The surface our binder covers has two helical patches, the turn following one of them, and a long loop at the start of the chain. It belongs to nucleoside 2-deoxyribosyltransferase from Syntrophorhabdus. Every structure and binding effect here is computed, and none is measured.

The target sequence: MTFDVCVSYTDCMPVSIYLAGPLFSLAERDFNERLARALGEAGYEVLLPQERCRNLGDRLRDIYHRCVADIERSDVVVAVFDGPDVDSGTAFEVGYARAQNKPVIGLRTDTRACQGDGPNAMLRFSVRYIDARDRDFADMTSMVVEEIGRSLAEGT

The starting minibinder: GLSAAEIDAIVDRFYDEYRRENPDSPLALLLSFAARGVRGSDSPEEARAYLRHYQRNMYSMFKRWLAERGIDADPDLAFRTFFERQLEEVEAQ

A model of the two together, with the target as the first chain:
Amino acid sequence: MTFDVCVSYTDCMPVSIYLAGPLFSLAERDFNERLARALGEAGYEVLLPQERCRNLGDRLRDIYHRCVADIERSDVVVAVFDGPDVDSGTAFEVGYARAQNKPVIGLRTDTRACQGDGPNAMLRFSVRYIDARDRDFADMTSMVVEEIGRSLAEGT
Amino acid sequence: GLSAAEIDAIVDRFYDEYRRENPDSPLALLLSFAARGVRGSDSPEEARAYLRHYQRNMYSMFKRWLAERGIDADPDLAFRTFFERQLEEVEAQ
């Protein structure tokens, strides 16, 4: 391997991540913000819906269009699957990202048994799945970074 | 513009400040991950993708670092020096 594997520094945009996940509770929003911050500290541009849509209020059509546009311009989607079932908004975002040929990293930290060993087949096999139920935050973040790198090297 | 020596000094400062203050940082993880990815690659295309991932994240961090300190350097020229030194470290591992 040599320096000639790097074609141009001037075209180097940050790797962009759309961070999908439930945002209904304070704890969910705090987790999403913490993860977004950790990924930002690793050099990613993180598109976080709860921040990106803050000034849209209850304009649901505008929220939809912004989130879809943010997915379309992202390099990778990271989707938090926590909950008794995967949130339906998150599930839509996964399906949309895959239709756009974007890799999706599916992340589970939730220890509840409701999802068994993983989500339903459509979600489970749409994503690079990370089971982080027994990991601390730093280990989980490292696993996410590594799967992002593999997805960029191997494709979706 | 800045001389080669001035660019080297900026790069040394960035590397030393970041490593000293953040020994277990995501930035250190990215370097280690890139090295393992390159060594494990089955093709030049795969190896380039691991290096590109590292390059994009490190360039993003370097630009933020320059901006935070008000350093008026061409980020592309300074980053080339930095990235070439990091490639030497990856290859030495």

Binder helix 3 runs through the middle of the site, with helix 2 against the helical patches and helix 4 beside the long loop. Each variant is compared with the template, our best design so far.

We begin in helix 3 with Tyr50 to Ala and Arg64 to Gln, and computed binding drops sharply. In the template, Tyr50 lies against target Gly149 and Ala153, while Arg64 hydrogen-bonds to the backbone of target Gly40 and Tyr44. The variant cannot be placed reliably. Shorter side chains may fall short of those partners, but we cannot separate the two effects.

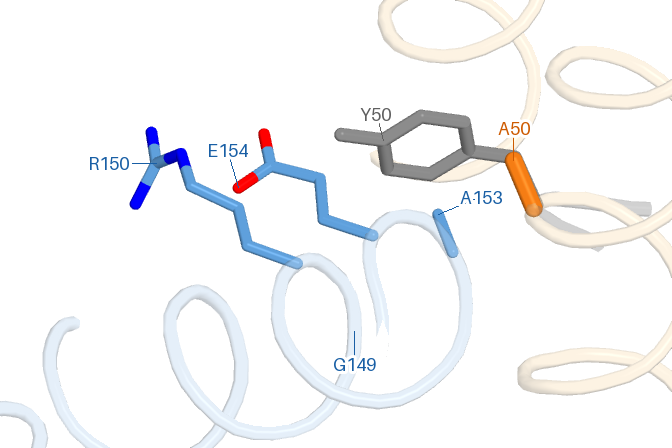
Tyr50 (gray) to Ala (orange), overlaid on the template's pose, with target Gly149, Arg150, Ala153 and Glu154 in blue. Here and below, any dashes link polar atoms that lie close in one sampled model; the description keeps to bonds found in a majority of the models.

Lys63 to Arg, also in helix 3, ranks better and becomes the template. Neither side chain holds a steady contact, so there is no direct explanation. Elsewhere, binder Asn57, Ser60 and Phe79 gain packing against target Val15, Pro14 and Cys12, respectively.

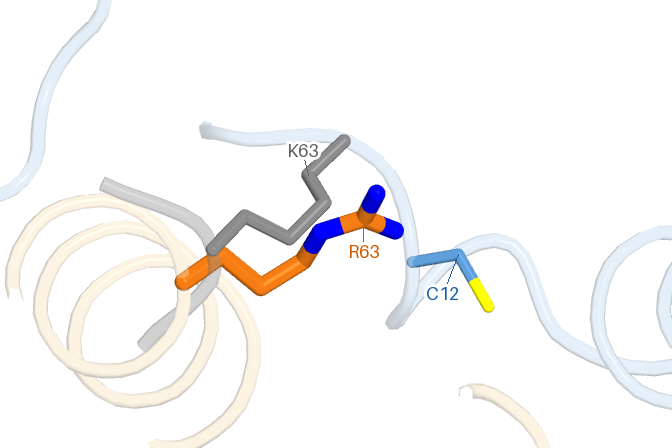
Lys63 to Arg, shown with target Cys12.

In the same helix, Arg56 to Leu is predicted to impair binding. Arginine forms a salt bridge with target Asp75 and hydrogen-bonds to the backbone of Met13 and Pro14, whereas leucine only rests against Cys12. This spot probably needs a long, positive hydrogen-bond donor, and we keep the arginine.

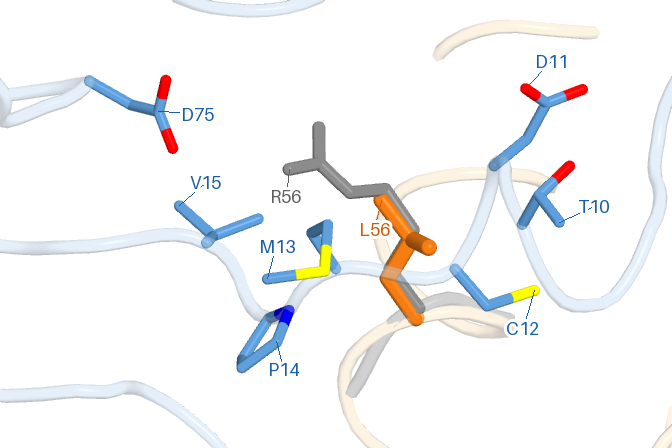
Arg56 to Leu, with target Cys12, Met13, Pro14, Val15 and Asp75.

Over in helix 4, Phe83 to Ser sends computed binding up, and we carry it forward. Neither residue steadily touches the target in this comparison, so the benefit may be indirect. Binder Gln55 now meets target Val5 and Cys6 and hydrogen-bonds to the Cys6 backbone, perhaps because losing the ring gives the loop room.

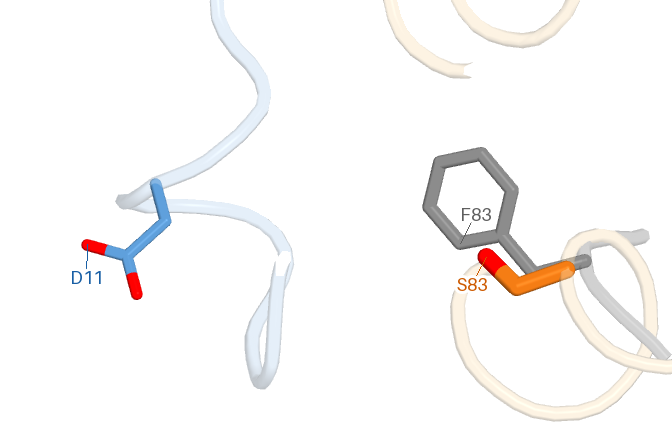
Phe83 to Ser, shown with target Asp11.

Now we combine Leu29 to Lys in helix 2 with Tyr50 to Arg and Asn57 to Glu in helix 3. The variant ranks far worse, with no dependable binding arrangement. In the template, Leu29 touches target Ser142, Tyr50 hydrogen-bonds to target Glu154, and Asn57 hydrogen-bonds to target Tyr44 and the Ala42 backbone. Each neutral side chain becomes charged, and any could be responsible.

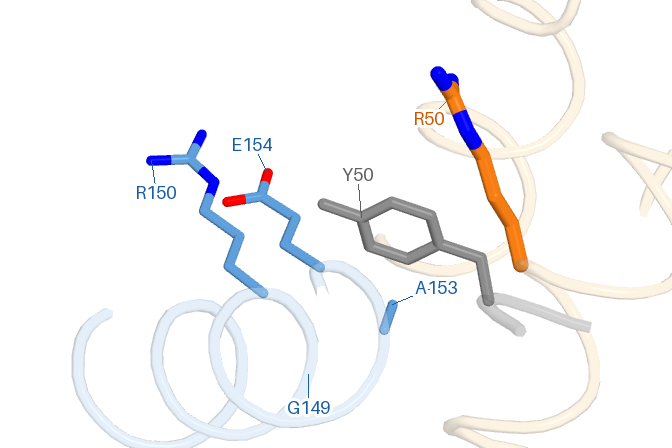
Tyr50 to Arg, overlaid on the template's pose, with target Gly149, Arg150, Ala153 and Glu154.

Pairing Tyr50 to Ala with Gln55 to Val in helix 3 is predicted to impair binding severely. Alanine lacks the ring that covers target Arg150 and Ala153, and valine's side chain cannot replace glutamine's hydrogen bond to the target Cys6 backbone. Both losses are plausible causes, though we have no trustworthy complex to inspect.

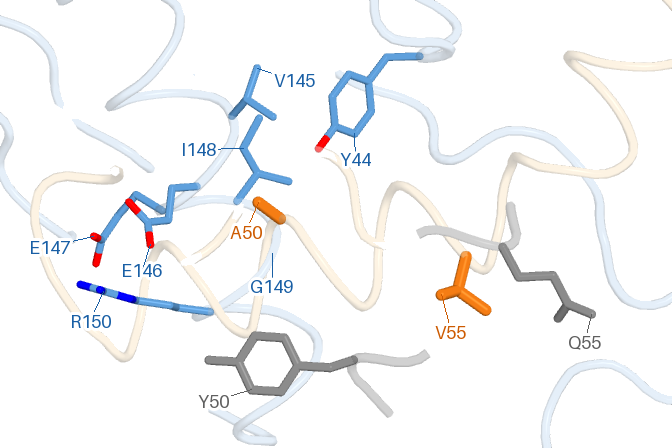
Gln55 to Val and Tyr50 to Ala, overlaid on the template's pose, with target Tyr44 and Val145 through Arg150.

With Pro26 to Gly in helix 2 and Glu46 to Ala in helix 3, computed binding goes down. Glycine gives up proline's contact with target Glu41. Alanine removes a negative charge near target Glu154 but only grazes Ala153, and binder His53 loses target Ile148. Lost packing or added flexibility may outweigh any relief from repulsion.

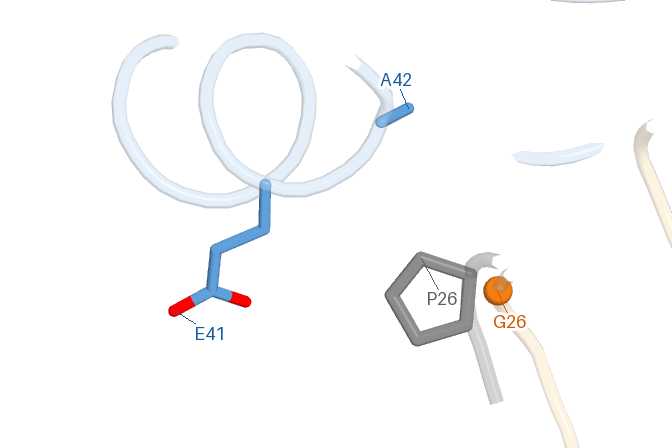
Pro26 to Gly, with target Glu41 and Ala42.

The next variant spans helices 2, 3 and 4 with Phe33 to Leu, Ser60 to Asn and Phe79 to Thr. It ranks better, so all three enter the template. Leu33 still covers target Val145 and Glu146, Asn60 preserves the hydrogen bond to the target Gly43 backbone, and Thr79 retains most of the ring's loop contacts. Binder Asp76 gains a hydrogen bond to the backbone of target Tyr9, and binder Arg63 and Arg80 reach Tyr9 and Val7, respectively. The loop may fit better, but no single substitution can take the credit.

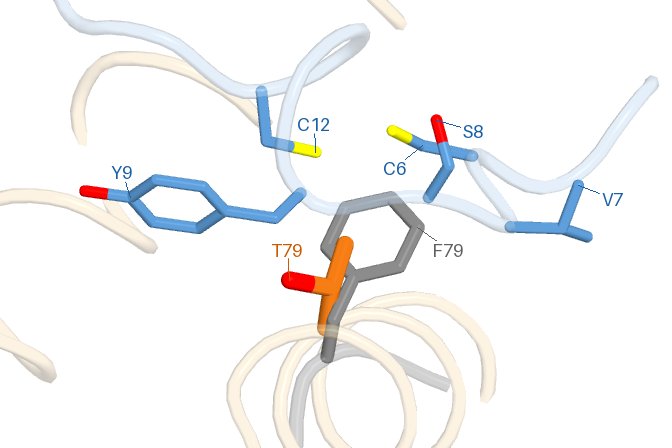
Phe79 to Thr, with target Cys6, Val7, Ser8, Tyr9 and Cys12.

Asn57 to Leu, alone in helix 3, lowers computed binding steeply. Asparagine sits against target Gly43 and Tyr44, hydrogen-bonding to Tyr44 and the Ala42 backbone. Leucine is similar in size but cannot make those bonds, and no convincing complex emerges. That suggests the polar amide matters here.

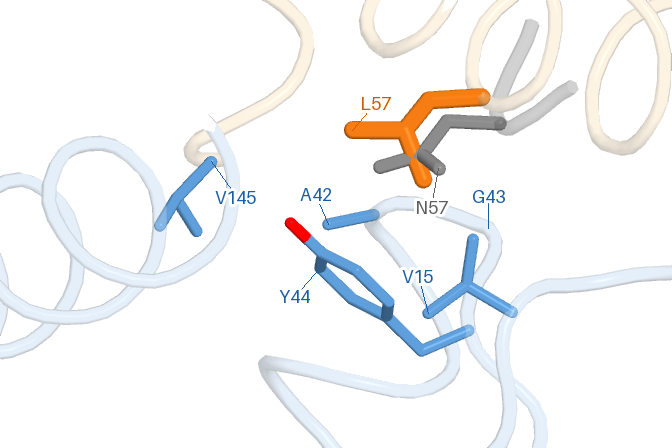
Asn57 to Leu, with target Val15, Ala42, Gly43, Tyr44 and Val145.

Taken together, Leu29 to Asn, Glu46 to Arg and Asn57 to Ser rank much worse, and the binder shifts on the target. Position 29 loses its packing against target Ser142 and Val145, while Arg46 touches target Glu154 without a salt bridge. Ser57 keeps the bond to the target Ala42 backbone but loses Gly43 and Tyr44. Serine may be too short, although its companions cloud that reading.

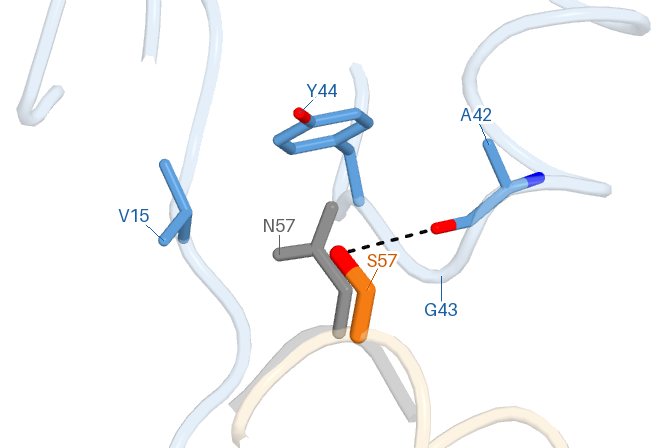
Asn57 to Ser, with target Val15, Ala42, Gly43 and Tyr44.

Further along helix 3, Tyr59 to Met and Met61 to Ile are predicted to improve binding, and we adopt both. Met59 keeps target Cys12 but lets go of Tyr9, while Ile61 covers target Gly43 as well as Ala42. Branched isoleucine may fit that turn more snugly, but the substitutions come together, and other contacts along the helix also rearrange.

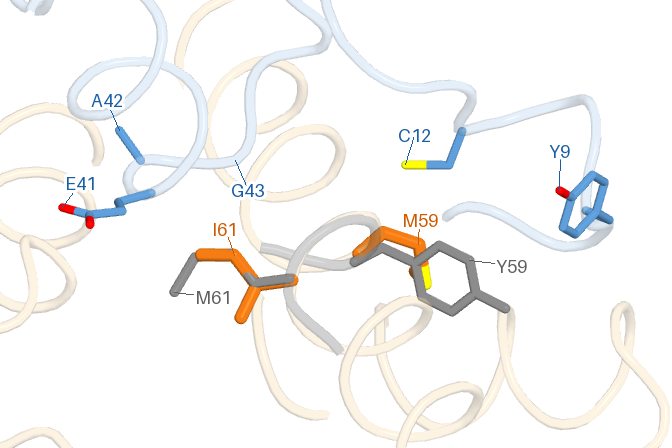
Met61 to Ile and Tyr59 to Met, with target Tyr9, Cys12, Glu41, Ala42 and Gly43.

Glu84 to Ser, in helix 4, ranks worse. Glutamate leans against target Val5, which serine hardly reaches, and binder Leu30 loses target Ala42. Since valine is nonpolar, glutamate's length may count for more than its charge.

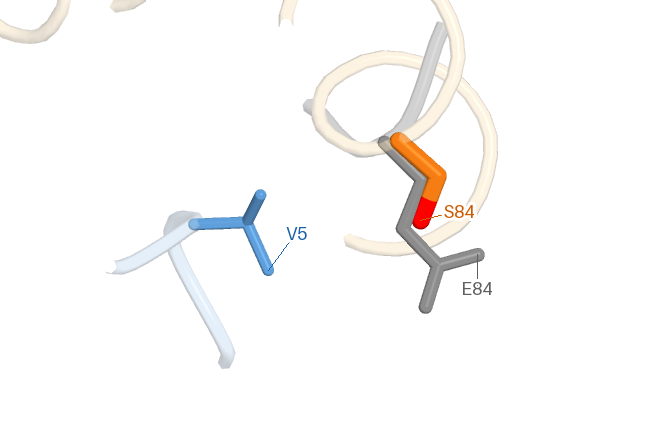
Glu84 to Ser, with target Val5.

Back in helix 3, Gln55 to Ile leaves computed binding about the same, so the template stands. By now glutamine only brushes the target loop. Isoleucine packs against target Cys6, but binder Arg52 loses that partner, and binder Tyr50 and Glu84 also shed contacts. The changes may cancel.

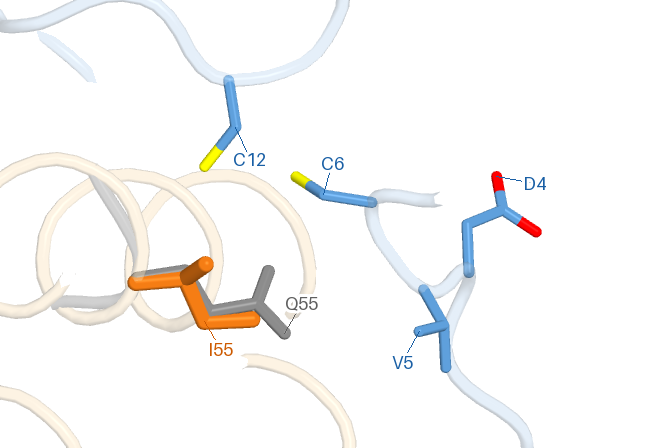
Gln55 to Ile, with target Asp4, Val5, Cys6 and Cys12.

When we change Leu33 to Ala in helix 2, computed binding falls. Leucine lies across target Val145 and Glu146, while alanine merely skims them. A methyl group is probably too small to cover this patch.

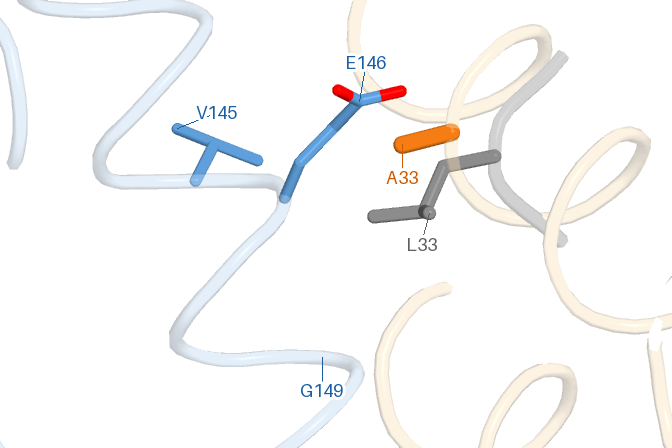
Leu33 to Ala, with target Val145, Glu146 and Gly149.

Arg36 to Ser in helix 2, together with Tyr50 to Leu in helix 3, ranks far worse. Serine loses the salt bridge to target Glu146. Leucine preserves packing against target Gly149, Arg150 and Ala153 but lacks tyrosine's hydrogen bond to Glu154. Polar contacts therefore seem important along this target helix, though we cannot say which loss costs more.

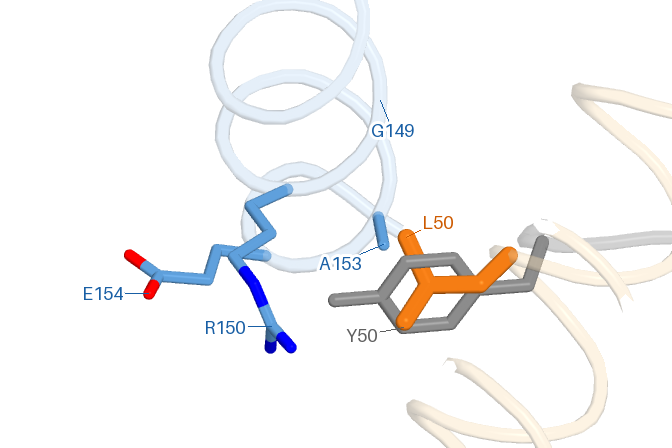
Tyr50 to Leu, with target Gly149, Arg150, Ala153 and Glu154.

Our best design overall carries Phe33 to Leu, Tyr59 to Met, Ser60 to Asn, Met61 to Ile, Lys63 to Arg, Phe79 to Thr and Phe83 to Ser. It ranks far better than the start, and its interface is predicted with confidence.

Its sequence: GLSAAEIDAIVDRFYDEYRRENPDSPLALLLSLAARGVRGSDSPEEARAYLRHYQRNMMNIFRRWLAERGIDADPDLATRTFSERQLEEVEAQ

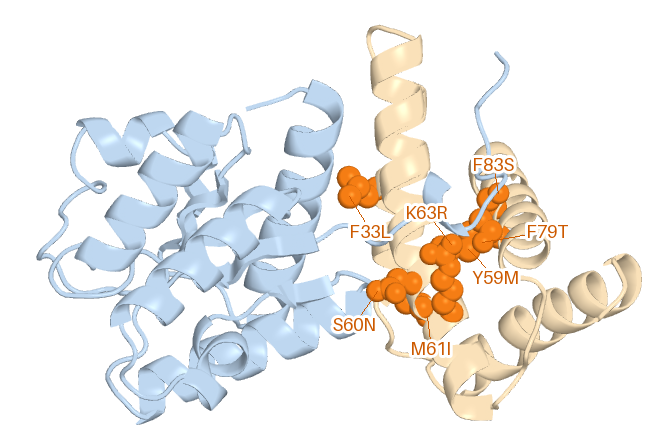
The whole final complex, with the target pale blue, the binder pale orange and side chains that differ from the start as orange spheres.

So what does this target want? At the center, the predictions favor polar side chains on binder helix 3 that hydrogen-bond to the target's backbone. The clearest cases are Asn57 at target Ala42 and Arg56 at target Met13 and Pro14, with its salt bridge to Asp75. Binder Tyr50, Arg36 and Arg64 also look worth keeping, though none is changed alone, and binder His53 hydrogen-bonds to target Tyr44 but goes untested.

Around that center, the predictions favor leucine at binder position 33, arginine at 63, a small serine at 83 and the reach of glutamate at 84. Met59, Asn60, Ile61 and Thr79 have support only in combination. The predictions argue against replacing binder Arg56 or Asn57 with a hydrophobic residue such as leucine, and against trimming Leu33 or Glu84 until they scarcely reach the target.